Q: The target is a DUF1493 domain-containing protein from Enterobacterales.

Target sequence: MMSTEDGVRALIKKHFWEMADEDSLSTGQYCVLPEDALAFFEEYFAVFNLNYSSFDFRKYFPQEGIFFLPNAMLPDYLKSDKHQPSPLTVQMLIASAKAGCWIDD

Starting minibinder sequence: NKPEEHLKRKIIREMRLSVEALKAIREYLRENGGKLKELLLSWAYMGLDEIKSLMKEYNIEDEEILKEAERILEEIKALA

The predicted pose of the binder on its target:
């Protein structure tokens, strides 16, 4: 019988690769692309029937801007969100799935 | 393996963002004439250098993005 935890790990492996609990989708050398993260979360919220009303995608996948240009010169889709990515760990994904809602504390 | 494939995709995405930044410089110069041209041209060269550095560091052999960046740089140079 597959646990919720096993289901989350299987979904992560389906979209990406096998990850440890402390690994993050949003930070570190092997963080994933924002568009791949969007596809993952669409399935994740649906499969686990999660309440995602509190989920702020750009908290974890902010637009980074262009290091050699100020935001004033950039079109909106290139502008920096002016904050660092918050870590989004496998542990958080498992905990939220178990809770039935997004929690990021 | 998938982590290495994702890394190359991130690098190519970074190169494409540098091209978009060059387009933004070009449009600024078109709308504002030659104001800040020397500064903006130096920034445009930084964008081209970023593309070249990424290609060298990650062994990106497809030159399409570099060629596009070079074309836009020539347009920027001509806008004075």
């Amino acid at each position: 019988m597959m646990s919720t935890e096993d289901g989350v790990r299987a979904l992560i492996k389906k979209h990406f690769w096998e990850m440890a609990d402390e690994d993050s989708l949003s930070t570190g050398q092997y963080c994933v692309l924002p568009e791949d993260a969007l596809a993952f979360f669409e399935e994740y919220f649906a499969v686990f029937n999660l309440n995602y009303s509190s989920f702020d995608f750009r908290k974890y996948f902010p637009q980074e801007g262009i290091f050699f240009l100020p935001n004033a010169m950039l079109p909106d889709y290139l502008k920096s969100d002016k904050h660092q990515p918050s870590p989004l760990t496998v542990q958080m994904l498992i905990a939220s799935a178990k809770a039935g809602c997004w929690i990021d504390d | 393996n998938k982590p290495e494939e994702h890394l190359k995709r991130k690098i190519i995405r970074e190169m494409r963002l540098s091209v978009e930044a060059l387009k933004a410089i070009r449009e600024y110069l078109r709308e504002n004439g030659g104001k800040l041209k020397e500064l903006l041209l130096s920034w445009a060269y930084m964008g081209l250098d970023e593309i070249k550095s990424l290609m060298k560091e990650y062994n990106i052999e497809d030159e399409e993005i570099l060629k596009e960046a070079e074309r836009i740089l020539e347009e920027i140079k001509a806008l004075a």

A: Every structure and outcome here comes from comparing computed models of the complex, not from measurement.

Q: What is the predicted verdict on A21L in the binder?

A: Detrimental. Ala21, in the binder's first helix, rests against the target's Ile66 and Phe68. With leucine there, the binder cannot be placed confidently, which suggests too little room for a larger side chain. The starting design remains the incumbent, the best so far.

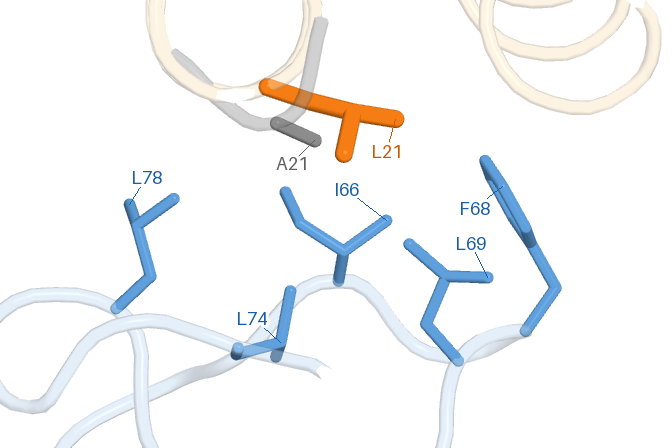
A21L is shown with the old side chain in gray, the new one in orange, and target residues including Ile66 and Phe68 in blue. Dashes in these pictures mark polar contacts in a single prediction; the description keeps to bonds found in a majority of the models.

Q: Is predicted binding worse or better with K2P?

A: Neither, so the mutation is set aside. Proline, at the start of the first helix, keeps lysine's contact with the target's Trp17 and adds its Tyr30. The binder's Pro3 loses Tyr30, however, so that contact merely changes hands.

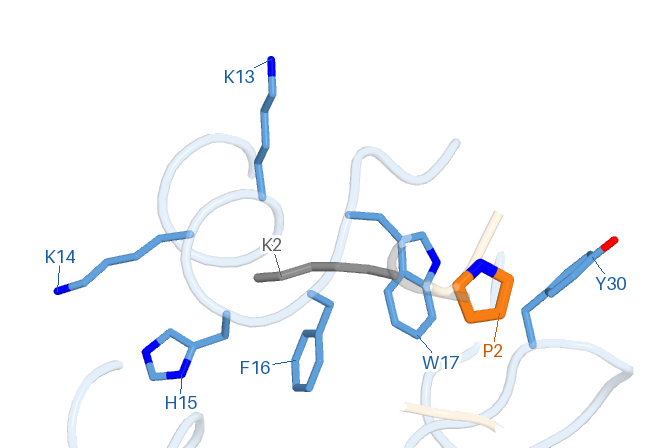
K2P is shown near the target's Trp17 and Tyr30.

Q: Is the H6W variant expected to be a poorer binder than the incumbent?

A: No, about equivalent. The binder's His6 lies against target Trp17 and hydrogen-bonds to target Asp36, whereas tryptophan leans on target Leu33. Elsewhere in the binder, Ser18 gains target Phe68, Pro3 loses target Tyr30, and Lys10 loses its hydrogen bonds to the target backbone. The changes may offset one another, and histidine stays.

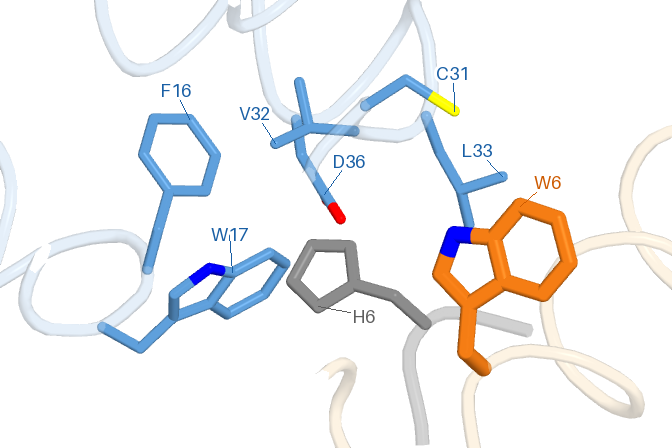
H6W is shown with the target's Trp17, Leu33 and Asp36.

Q: What is the computed verdict on K2R?

A: Neutral, so Lys2 stays. Arginine leaves the target's Trp17 for its Phe16 and hydrogen-bonds to the backbone of target His15 and Phe16. The new bonds bring no clear benefit, perhaps because others go, including that from binder Lys10 to target Cys31.

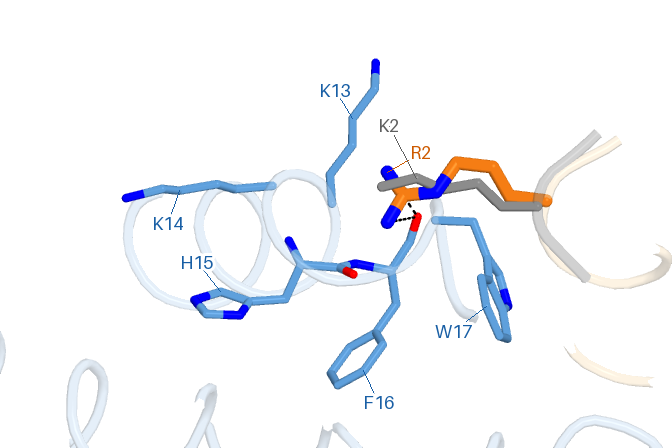
K2R is shown beside the target's His15, Phe16 and Trp17.

Q: Does K2I make modelled binding worse or better?

A: Neither, and the incumbent stands. Isoleucine touches the target's Trp17 just as lysine does. With proline and arginine also tolerated, this position seems to need neither a charge nor a particular shape.

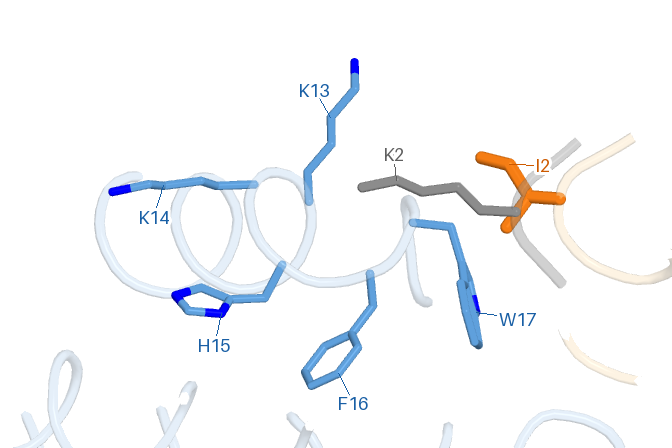
K2I is shown with the target's Phe16 and Trp17.

Q: Is G47A predicted to give a poorer binder?

A: Yes, so glycine stays. Gly47, in the binder's second helix, only grazes the target's Phe68, and adding a methyl group leaves no reliable model of the complex. Alanine usually suits a helix better, so the likely problem is space for the target's ring.

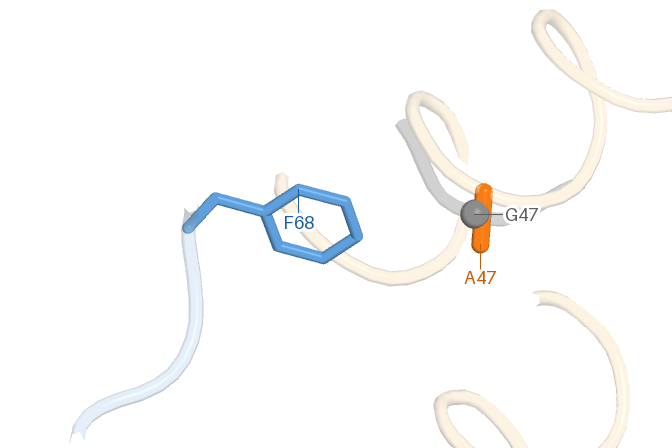
G47A is shown next to the target's Phe68.

Q: How do the predictions judge R9K?

A: As neutral, and it is not kept. In the first helix, both arginine and lysine lie along the target's Leu33 and form a salt bridge with its Asp36. Each offers a hydrocarbon stalk with a positive tip, which probably makes them interchangeable here.

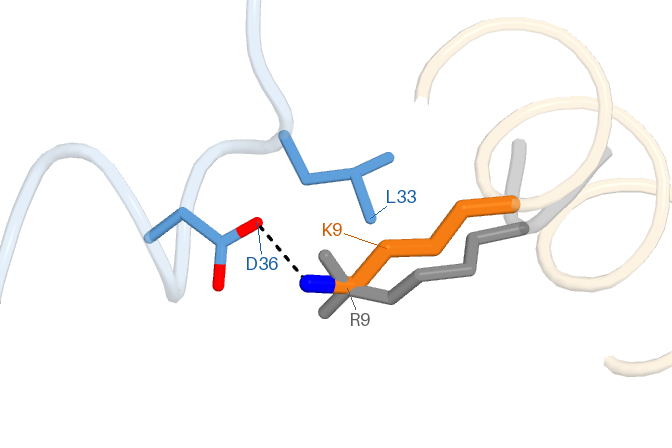
R9K is shown with the target's Leu33 and Asp36.

Q: Is binding expected to be worse or better with G47W?

A: Worse, so it is dropped. Where glycine brushes the target's Phe68, tryptophan yields no trustworthy bound arrangement. Small and large replacements both do harm, supporting the idea that this spot must stay open.

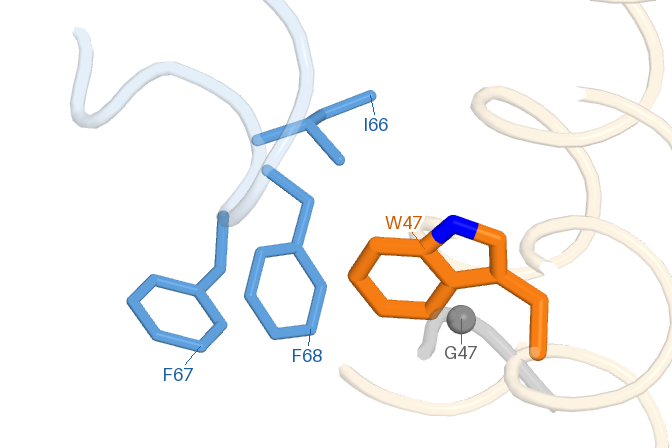
G47W is shown near the target's Ile66, Phe67 and Phe68.

Q: Is the A24V variant a poorer binder in the predictions?

A: No, it is predicted to be far better and becomes the incumbent. Ala24, in the first helix, scarcely reaches the target's Met73 and Pro75, while valine nestles against both and against target Leu69. Its branched side chain plausibly fills a hydrophobic hollow. The binder's Leu7, Arg13 and Ser18 also gain contacts with target Tyr30, Leu33 and Phe68, respectively.

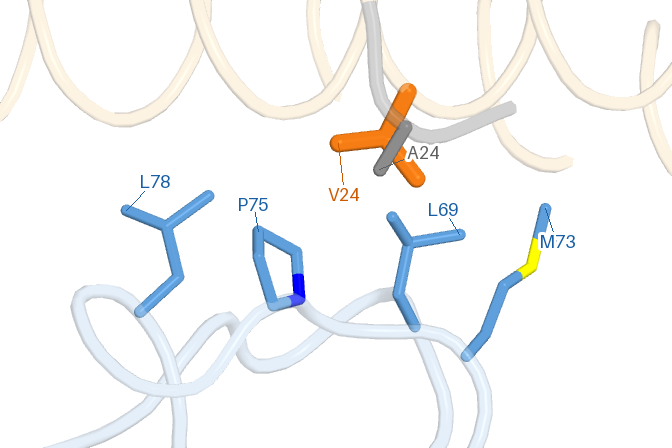
A24V is shown among the target's Leu69, Met73 and Pro75.

Q: With Val24 in place, what is the predicted verdict on R13L?

A: Neutral, so arginine stays. The binder's Arg13 touches target Leu33 and forms a salt bridge with target Glu35, while leucine hardly reaches either. The contacts do not explain why that loss costs so little.

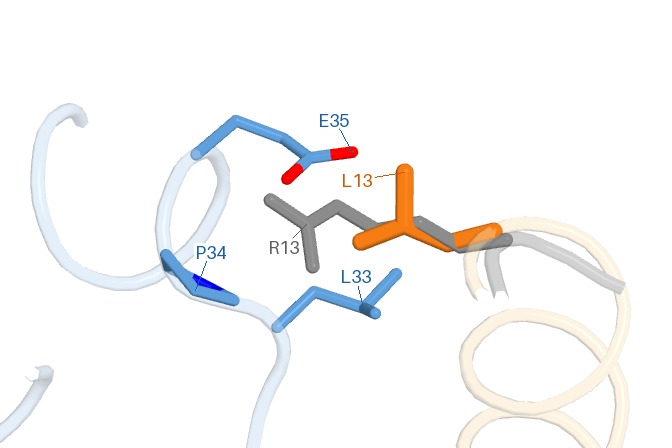
R13L is shown with the target's Leu33, Pro34 and Glu35.

Q: Is computed binding worse or better with E20Y?

A: Worse, so glutamate stays. Glu20, in the first helix, hydrogen-bonds to the target's Tyr77 and rests on its Leu78. Tyrosine keeps only Leu78, and binder Val24 loses target Pro75. Despite some new contacts elsewhere, the bulky ring may disturb the fit around this patch.

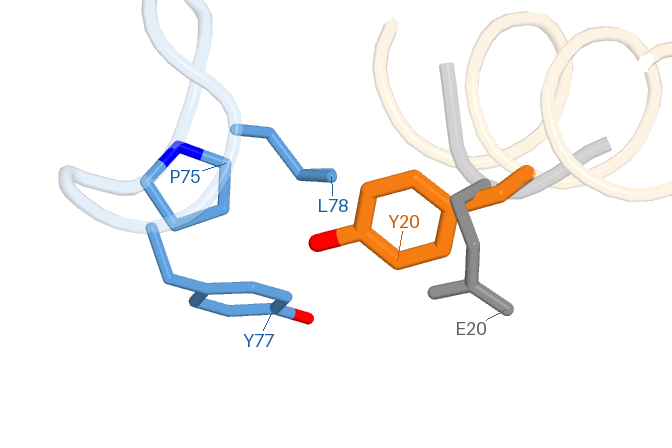
E20Y is shown beside the target's Pro75, Tyr77 and Leu78.

Q: Is the W43Y variant expected to bind more poorly than the incumbent?

A: No, about equally, and it is not adopted. Trp43, in the second helix, covers the target's Leu69 and Pro70. Tyrosine retains only Leu69, and binder Val24 loses target Met73, yet the smaller aromatic ring appears sufficient.

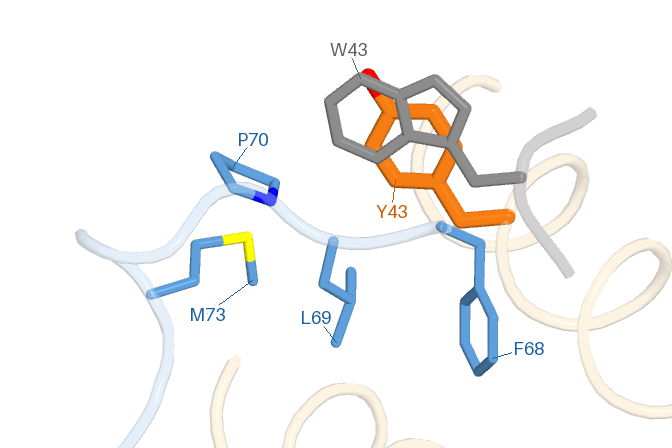
W43Y is shown with the target's Leu69, Pro70 and Met73.

Q: What is the modelled verdict on S18I?

A: Neutral, so serine stays. Both side chains meet the target's Phe68 from the first helix. Binder Leu22 now reaches that ring too, but Arg13 loses target Leu33 and Val24 loses target Met73, possibly cancelling any gain.

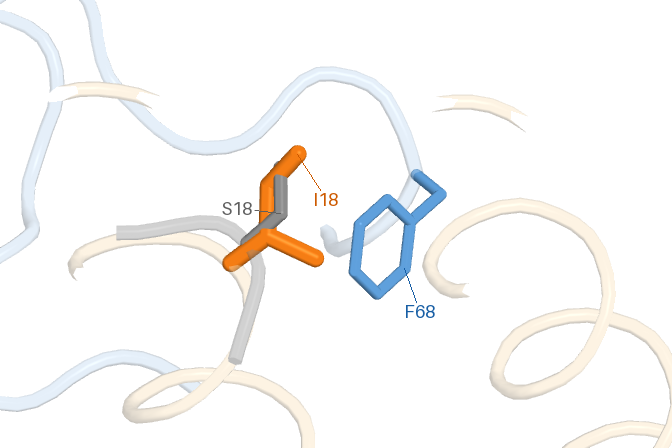
S18I is shown next to the target's Phe68.

Q: Is predicted binding worse or better with A21G?

A: Better, and Gly21 joins Val24 in the incumbent. Alanine presses on the target's Ile66 and Phe68, whereas glycine only skims them. Binder Arg13 gains a salt bridge to target Glu64, binder Leu17 also reaches Glu64, and binder Leu22 meets Phe68, although a few contacts vanish, including Val24's with target Pro75. Removing the methyl group may let the target's loop settle against the helix, outweighing glycine's usual cost to helix stability.

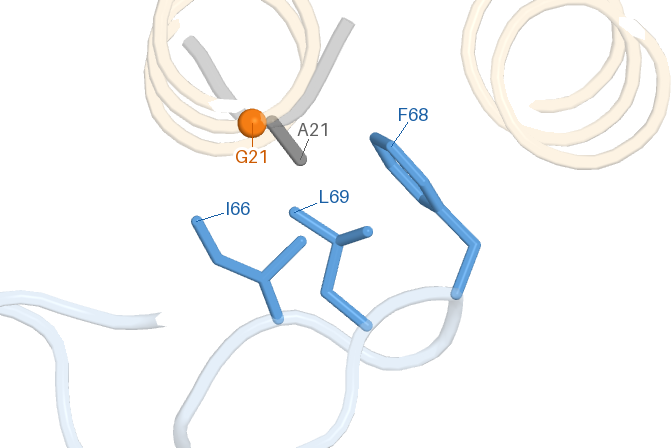
A21G is shown with the target's Ile66, Phe68 and Leu69.

Q: Is the K10I variant predicted to be a poorer binder than this incumbent?

A: Yes, far poorer, so lysine stays. Lys10, in the first helix, hydrogen-bonds to the backbone of the target's Gln29 and Cys31 and lies against its Cys31 and Leu33. Isoleucine barely reaches Leu33, and its side chain cannot donate hydrogen bonds. Losing both reach and bonding probably explains the drop.

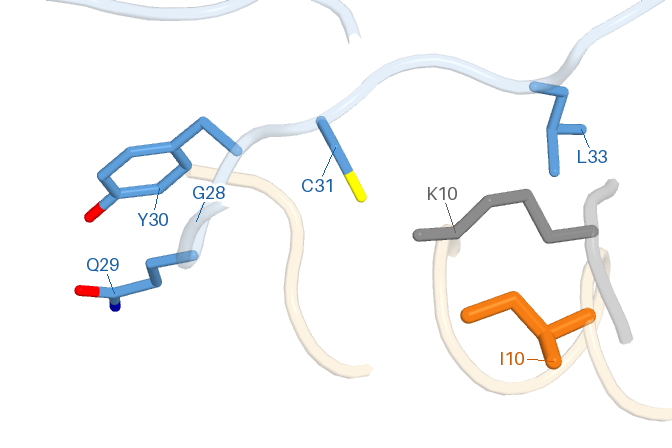
K10I is shown near the target's Gln29, Cys31 and Leu33.

Q: What verdict do the predictions give G21M?

A: Strongly detrimental, so glycine stays. Gly21 lightly touches the target's Ile66, Phe68 and Leu69, but with methionine the binder's placement becomes uncertain. As with leucine in the first round, crowding is the likely cause.

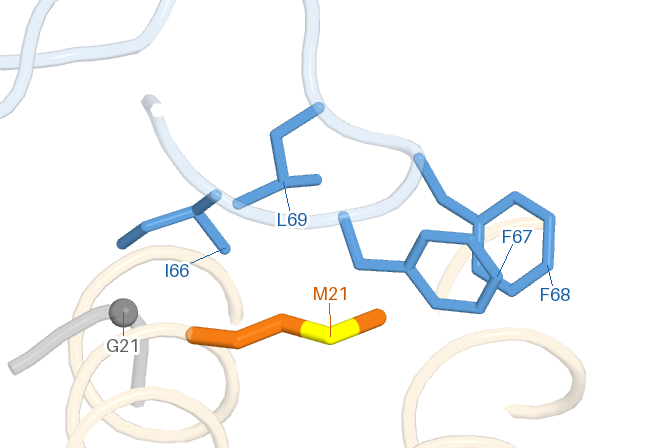
G21M is shown among the target's Ile66, Phe67, Phe68 and Leu69.

Q: Does E20D leave expected binding worse or better?

A: Neither, and Glu20 is retained. In this incumbent, glutamate touches the target's Leu78 without the earlier hydrogen bond to its Tyr77, and aspartate does the same. That bond therefore seems dispensable, pointing to bulk or lost charge as the trouble with E20Y.

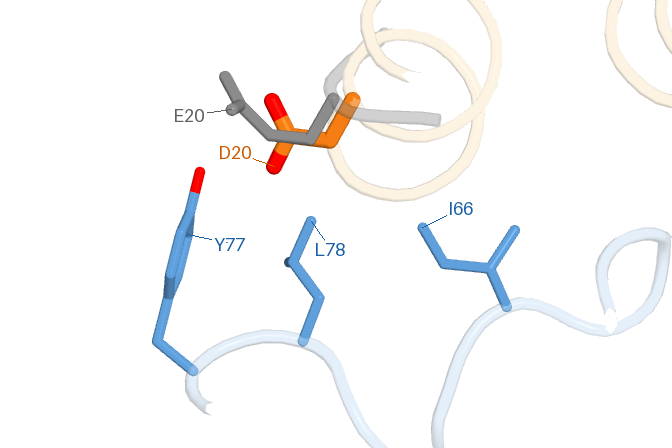
E20D is shown with the target's Ile66, Tyr77 and Leu78.

Q: Which design is best overall?

A: The one carrying A24V and A21G, which is predicted to bind far better than the start and has a confidently modelled interface.

Its sequence: NKPEEHLKRKIIREMRLSVEGLKVIREYLRENGGKLKELLLSWAYMGLDEIKSLMKEYNIEDEEILKEAERILEEIKALA

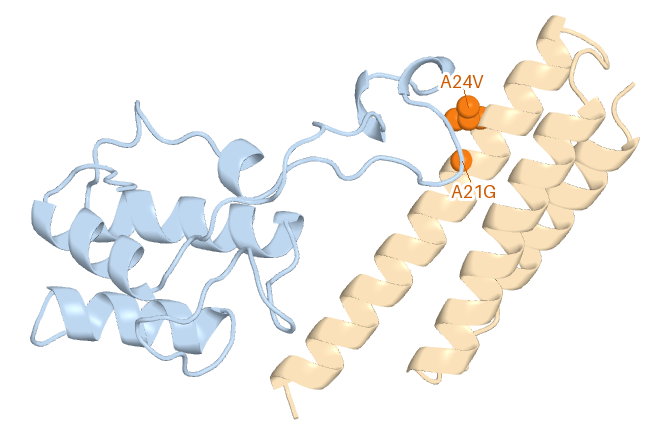
The whole final complex is shown with the target in pale blue, the binder in pale orange, and the A21G and A24V positions as orange spheres.

Q: What does this target want from a binder?

A: The predictions favor a close fit around the target's hydrophobic stretch from Ile66 to Leu78. That means valine rather than alanine at binder position 24, facing target Leu69 and Met73, and glycine at positions 21 and 47, near target Phe68. The binder's Leu22, Ile25, Tyr28, Leu40, Trp43 and Met46 complete that surface, with tyrosine also acceptable at 43.

They also favor lysine at binder position 10, reaching the backbone of target Gln29 and Cys31. The binder's Arg9 and Arg13 pair with acidic target residues, though lysine serves at 9 and leucine is tolerated at 13. Either acidic residue suits position 20, and positions 2, 6 and 18 accept the replacements tried. The changes to avoid are added bulk at 21 or 47, tyrosine at 20, and isoleucine in place of Lys10.